Designing a nanobody against a ferredoxin domain

The target is a (2Fe-2S) ferredoxin domain-containing protein from Eubacteriales: MKFSVCVGSACHVKGSYNVLLTLRQLVEEYSLHDQVEVAQMFCDGECVEGVKVRIDDQEIVSLTGAGTRDFFFEKCGHLIEQQ

The starting nanobody, numbered sequentially along its chain: QVQLQESGGGLVQAGGSLRLSCAASGRIENLDVMGWFRQAPGKEREFVAAISASHDRTNYADSVKGRFTISRDNAKNTVYLQMNSLKPEDTAVYYCAAIEDWIRTYPTVYWGQGTQVTVSS

Predicted complex (target, then binder):
Amino acid sequence: MKFSVCVGSACHVKGSYNVLLTLRQLVEEYSLHDQVEVAQMFCDGECVEGVKVRIDDQEIVSLTGAGTRDFFFEKCGHLIEQQ
Amino acid sequence: QVQLQESGGGLVQAGGSLRLSCAASGRIENLDVMGWFRQAPGKEREFVAAISASHDRTNYADSVKGRFTISRDNAKNTVYLQMNSLKPEDTAVYYCAAIEDWIRTYPTVYWGQGTQVTVSS
């Protein structure tokens, strides 16, 4: 599982930093570093609806800092349950 | 501090090819992603292409897929943009950009000064 978080002037910095930090903290909290990668990417358009996150180099979603925890459990909850 | 220097811009006829280069210098040890943006007059800067340090990830704007190829020479700390089948709509100032790995510091995006690409019909 790989999450690539949009970084750059078009994807307002305050939102992308919070998303990056939250995802990396959750990976560490649940010891998923061997199964989940959190990477950076340039945004390929305007990020007016939130922080763009690409999942496994395919699907793109828009996140807020507040929505990031729920998103993580939606995508990675099955990995936590295997522990 | 990271400095990015673009080169290779110029005037080319439609259907032609051009290769841009971007050399990175300074504290380059933590550069993660490098890429290209462009800005045409009266338009917002738009993403063109990016490549990761490991070369295992590339991505392209839809408008350039199949025509442009990004590559990276880590030994020279240089990223290239091979632009084929150029169209007048590709006319823009092309900017090199780099993302530093945020694990050790907050994310920093570095920008070059830009190189003009003009495609005539």
């Amino acid at each position: 599982m790989k999450f690539s978080v949009c970084v750059g002037s078009a994807c307002h910095v305050k939102g992308s930093y919070n998303v990056l930090l939250t995802l990396r903290q959750l990976v560490e909290e649940y010891s998923l570093h061997d199964q989940v990668e959190v990477a950076q990417m340039f945004c390929d358009g305007e990020c007016v609806e939130g922080v763009k996150v690409r999942i496994d180099d395919q699907e793109i979603v828009s996140l807020t800092g507040a929505g990031t925890r729920d998103f993580f459990f939606e995508k990675c909850g099955h990995l936590i349950e295997q522990q | 501090q990271v400095q990015l220097q673009e080169s290779g811009g110029g005037l080319v006829q439609a259907g032609g090819s051009l290769r841009l280069s971007c050399a990175a210098s300074g504290r380059i040890e933590n550069l993660d992603v490098m890429g290209w943006f462009r800005q045409a007059p009266g338009k917002e800067r738009e993403f063109v292409a990016a490549i990761s340090a490991s070369h295992d990830r590339t991505n392209y704007a839809d408008s350039v897929k199949g025509r442009f190829t990004i590559s990276r020479d880590n030994a020279k700390n240089t990223v290239y943009l091979q632009m084929n089948s150029l169209k007048p709509e590709d006319t823009a100032v092309y900017y090199c950009a780099a993302i530093e790995d945020w694990i050790r510091t907050y994310p920093t995006v570095y920008w070059g000064q830009g190189t003009q690409v003009t495609v005539s019909s």

All structures and binding effects here are computed predictions, not measurements.

1. What does R57→S do in the binder's CDR2? Prediction: The replacement is helpful. Arginine forms a salt bridge with target D57 but lies near the positive target K2. Serine hydrogen-bonds to that aspartate instead, probably easing the repulsion. Contacts also shift in CDR3, where the backbone of I103 gains a hydrogen bond to target R24. This variant becomes the working design.

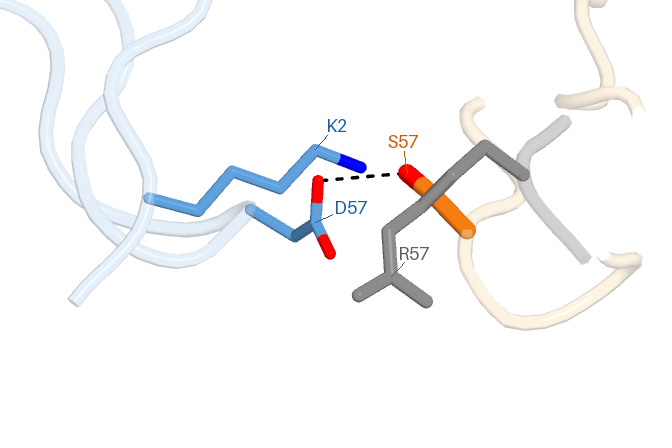
R57→S near target K2 and D57, with the old side chain gray, the new one orange and target residues blue. The close-ups each come from a single predicted structure, whose polar contacts are dashed; the text follows the consensus of the predictions, so the two can differ.

2. How does D101→E fare in CDR3? Prediction: It is harmful. Glutamate keeps the salt bridge to target R24 and the hydrogen bond to target Q40, but stops packing against Q40. Binder I103 and Y106 also lose contacts, so the longer side chain may displace the loop.

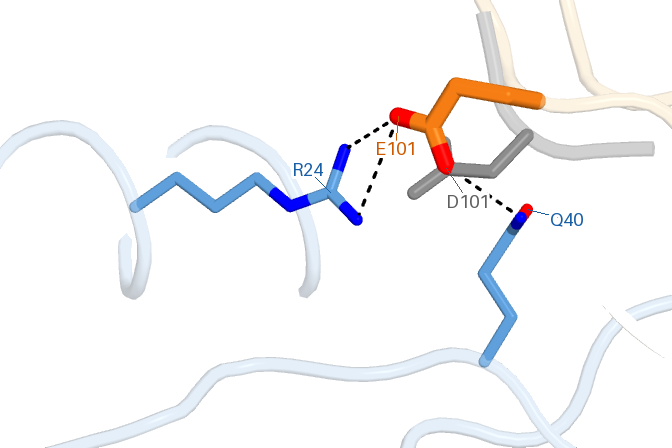
D101→E with target R24 and Q40.

3. What follows from Y106→K in CDR3? Prediction: On its own, this change is harmful. Tyrosine packs against target V7, H12, S16 and Y17, and hydrogen-bonds to S16 and the G8 backbone. Lysine only grazes H12, apparently giving up the ring's contacts without enough in return.

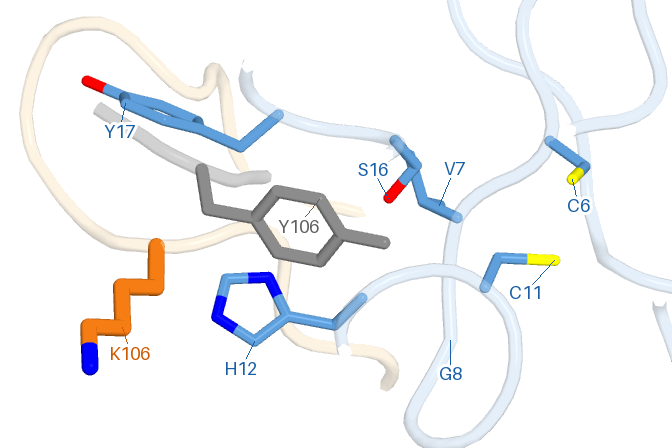
Y106→K with target V7, G8, H12, S16 and Y17.

4. What is the effect of V33→A in CDR1? Prediction: Made alone, it is very harmful. Valine rests against target F42, whereas the variant has no reliable bound structure. Reduced nonpolar contact may matter in this version of the binder.

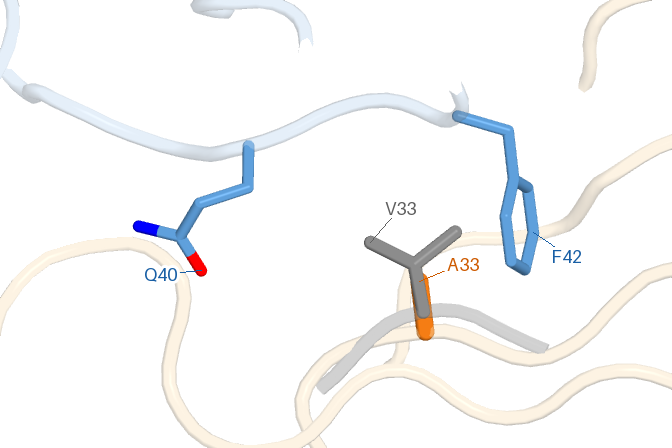
V33→A, laid onto the earlier pose, with target Q40 and F42.

5. And D32→H, one position earlier? Prediction: This is strongly harmful. Aspartate only brushes target Q40, yet histidine leaves the binding mode uncertain. So light a contact does not explain the result.

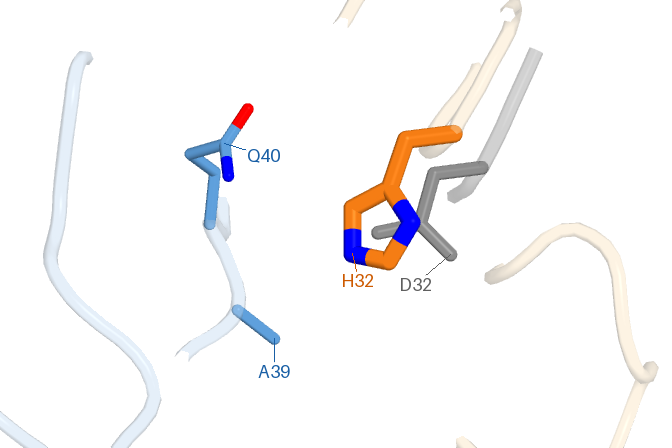
D32→H with target A39 and Q40.

6. What happens with S57→Y in CDR2? Prediction: Tyrosine is very harmful. Serine hydrogen-bonds to target D57, but no convincing complex emerges with tyrosine. A rigid, bulky ring may fit this polar site poorly.

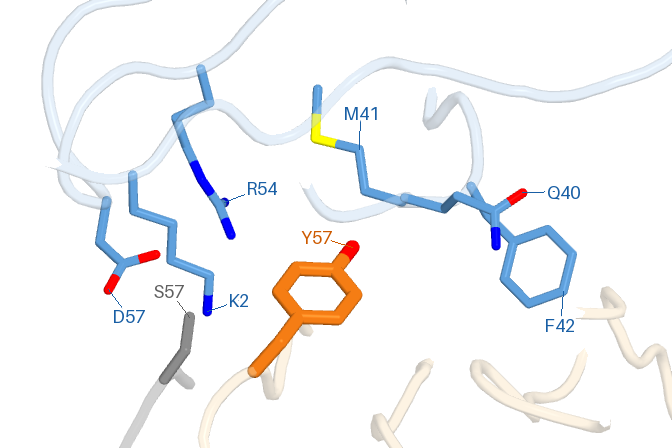
S57→Y with target K2, R54 and D57.

7. How does M34→V/S52→Q/H55→D, spanning CDR1 and CDR2, compare? Prediction: The combination is harmful. Position 34 scarcely meets target F42 either way, and neither S52 nor H55 has a lasting contact. The new Q52 hydrogen-bonds to target K2 and the Q40 backbone. Binder D55 forms a salt bridge with K2 but approaches the acidic target E37 and D57. That repulsion and lost CDR3 contacts may outweigh the gains, though no replacement is isolated.

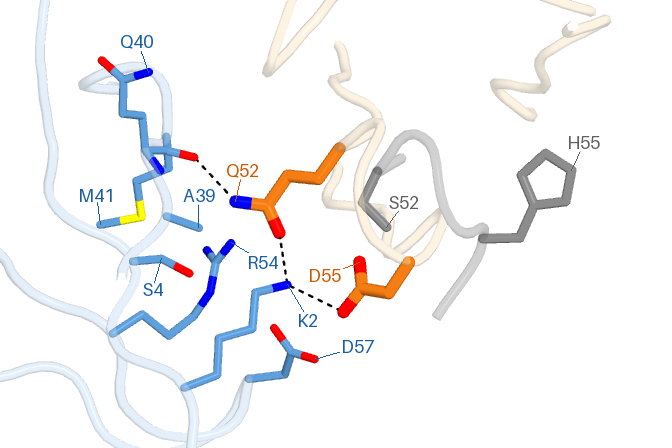
S52→Q/H55→D with target K2, Q40 and D57.

8. What comes of G35→Y/I103→E/Y106→L, in CDR1 and CDR3? Prediction: Together they are very harmful, and no dependable pose is found. Beforehand, G35 skims target F42, the I103 backbone bonds to target R24, and Y106 lies against the patch around target Y17. A tyrosine at 35 might crowd F42, but the causes cannot be separated.

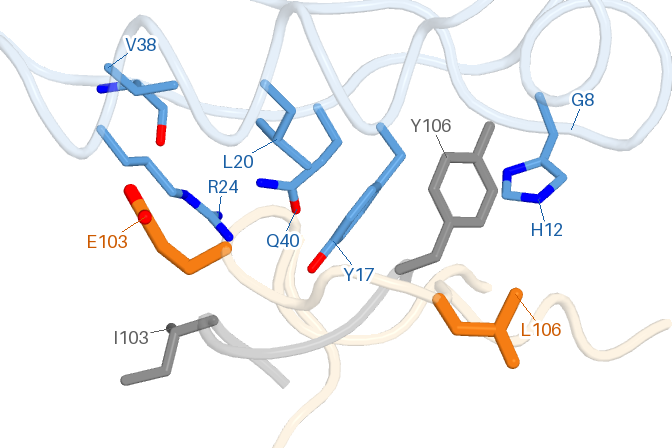
I103→E/Y106→L, laid onto the earlier pose, with target H12, Y17 and R24.

9. What about Y106→D in CDR3? Prediction: The effect is harmful. Short, charged aspartate retains only a glancing contact with target Y17 in place of the tyrosine's packing and hydrogen bonds. Binder D101 also loses its hold on target Q40, and new contacts elsewhere seem not to compensate.

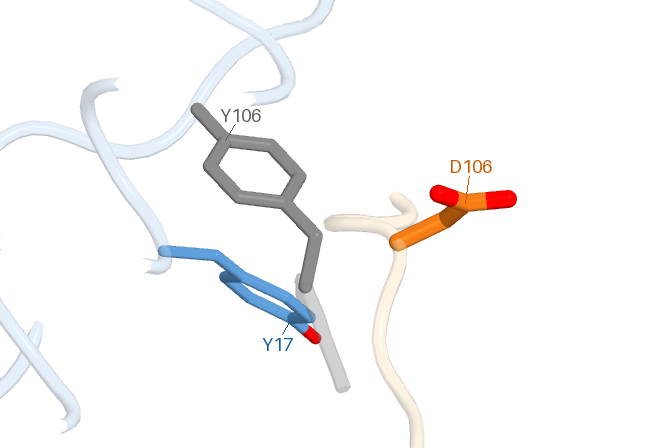
Y106→D, with the old binder laid onto the new pose, near target Y17.

10. How does A50→M turn out in CDR2? Prediction: It is severely harmful. Alanine packs against target F42, while the methionine variant cannot be placed with confidence. Both are nonpolar, which suggests a lack of room beside the ring.

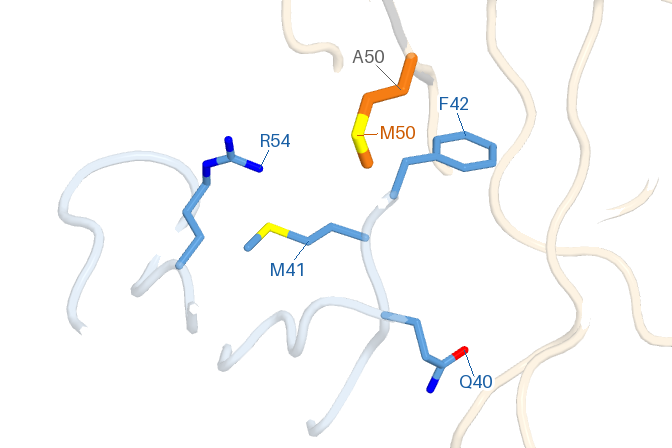
A50→M, laid onto the earlier pose, with target M41 and F42.

11. What does V33→L/D101→E/Y106→T do across CDR1 and CDR3? Prediction: This variant is harmful, and its pose is uncertain. The original residues contact target F42, R24 and Q40, and the Y17 patch, respectively. D101→E is unfavorable alone and may contribute, but the others' shares are unknown.

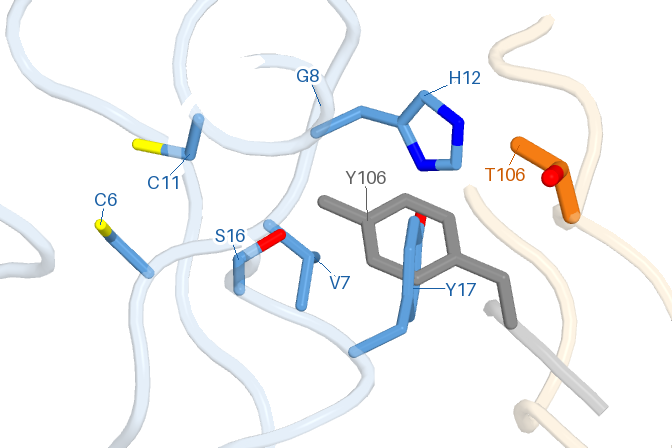
Y106→T with target V7, H12, S16 and Y17.

12. What results from V33→A/S52→Q/Y106→K, with a replacement in each CDR? Prediction: The set is helpful. A33 still packs against target F42, while K106 gives up the tyrosine's contacts. Position 52, previously without a stable partner, now hydrogen-bonds to target K2, S4 and the Q40 backbone. Binder framework residue F47 also gains packing against target F42 and D44.

V33→A and Y106→K are each unfavorable alone, so the replacements appear to depend on one another. Glutamine's longer reach may support a shifted fit, but it is never tried alone. This variant becomes the working design, with all three carried forward.

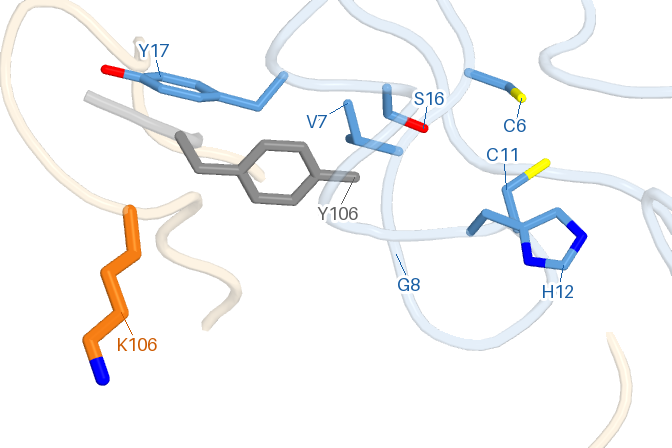
Y106→K with target G8, H12, S16 and Y17.

13. What is the effect of S57→D in CDR2? Prediction: Aspartate is harmful. Serine now hydrogen-bonds to both target K2 and target D57. The replacement forms a salt bridge with K2 but loses the bond to the target's aspartate. A neutral hydroxyl probably suits these oppositely charged partners better than either charge does.

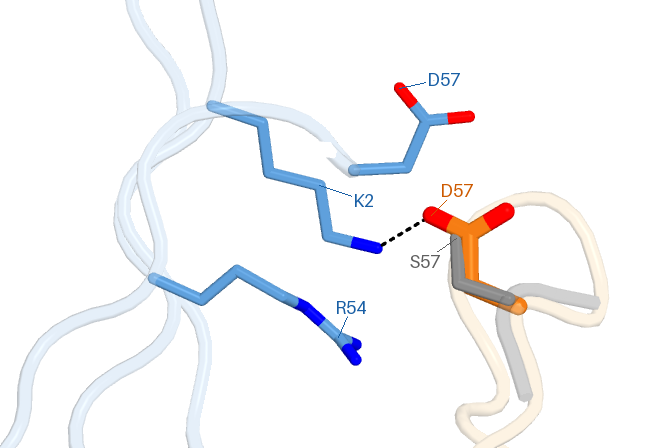
Binder S57→D with target K2, R54 and D57.

14. How does I99→Y fare in CDR3? Prediction: It is highly harmful. Isoleucine nestles against target V7, Q40, M41 and F42, whereas tyrosine yields no trustworthy complex. The ring is probably the wrong size and shape for this space.

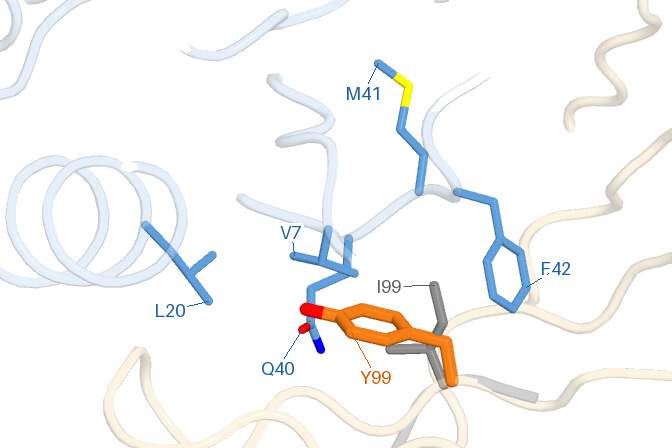
I99→Y, laid onto the earlier pose, with target V7, Q40, M41 and F42.

15. What does R104→G do in CDR3? Prediction: Glycine is helpful. Arginine makes only marginal contact with target Y17, and glycine has no persistent contact, so the contacts do not explain the gain. Extra loop flexibility or removal of a positive charge might. The replacement joins the working design.

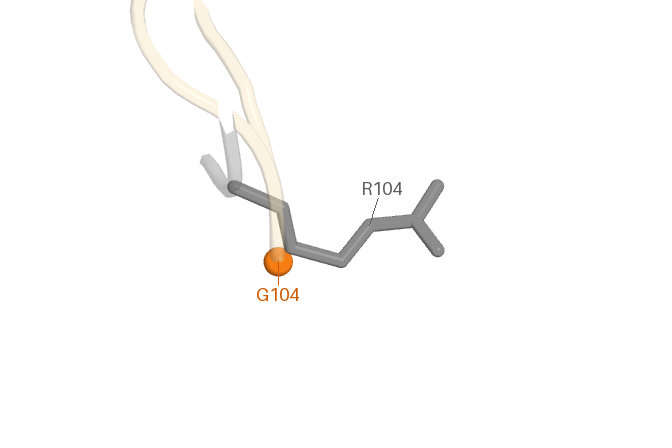
R104→G, with no target residue close enough to be drawn.

16. How does D32→E/A97→S/D101→N, in CDR1 and CDR3, compare? Prediction: The trio is very harmful, leaving no credible pose. In the working design, D32 hydrogen-bonds to target Q40, A97 packs against target F42, and D101 pairs with target R24. The replacements lengthen the first, make the second polar and neutralize the third, and any could be responsible.

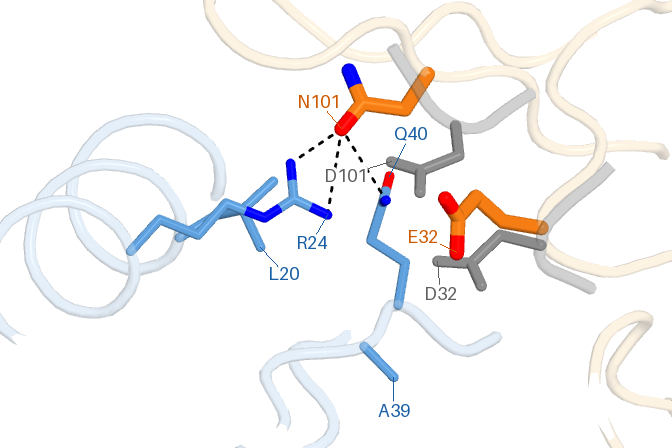
D32→E/D101→N with target R24 and Q40.

17. What happens with I99→L in CDR3? Prediction: The swap is strongly harmful. Leucine still packs against target V7, Q40, M41 and F42. Elsewhere, binder Q52 loses packing on M41 and binder N59 its hydrogen bond to the F42 backbone, while A33 and E100 gain contacts. Different branching may shift the fit, though these changes hardly explain so large an effect.

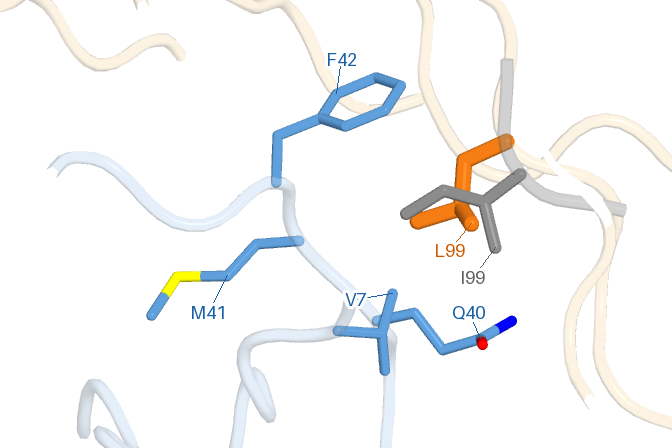
I99→L with target V7, Q40, M41 and F42.

The best design overall is variant 15, carrying V33→A/S52→Q/R57→S/R104→G/Y106→K. It is predicted to be a large improvement on the start, with moderate confidence in its modelled interface.

Its sequence: QVQLQESGGGLVQAGGSLRLSCAASGRIENLDAMGWFRQAPGKEREFVAAIQASHDSTNYADSVKGRFTISRDNAKNTVYLQMNSLKPEDTAVYYCAAIEDWIGTKPTVYWGQGTQVTVSS

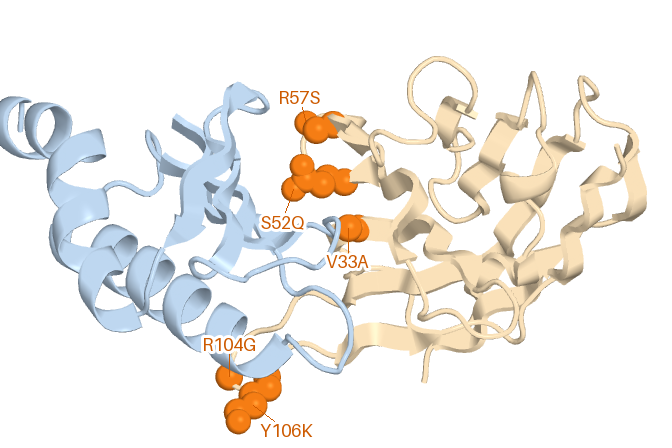
The final complex, with the target pale blue, the binder pale orange and side chains that differ from the start as orange spheres.

For this target, the predictions favor a close nonpolar fit around its loop residue F42, supplied by binder F37, F47, A50, A97, I99 and V109. Position 50 does better small, and position 99 prefers isoleucine even to leucine. Against the target's helix, binder W102 covers L20 and L21, P107 meets Y17, and a short acidic side chain at 101 pairs with R24.

Along the target's strands and the adjoining loop, the predictions favor mostly neutral hydrogen-bonding groups. Binder Q52, S54 and S57 gather around target K2, reaching S4, E37 and D57 respectively, while binder D32 holds target Q40.

They argue against charge or a large ring at binder position 57, bulk at 50, histidine at 32 and glutamate at 101. Glycine is preferred to arginine at 104. Alanine at 33 and lysine at 106 are favored only as part of the combination with Q52, so replacements that are unfavorable singly can still be worth trying together.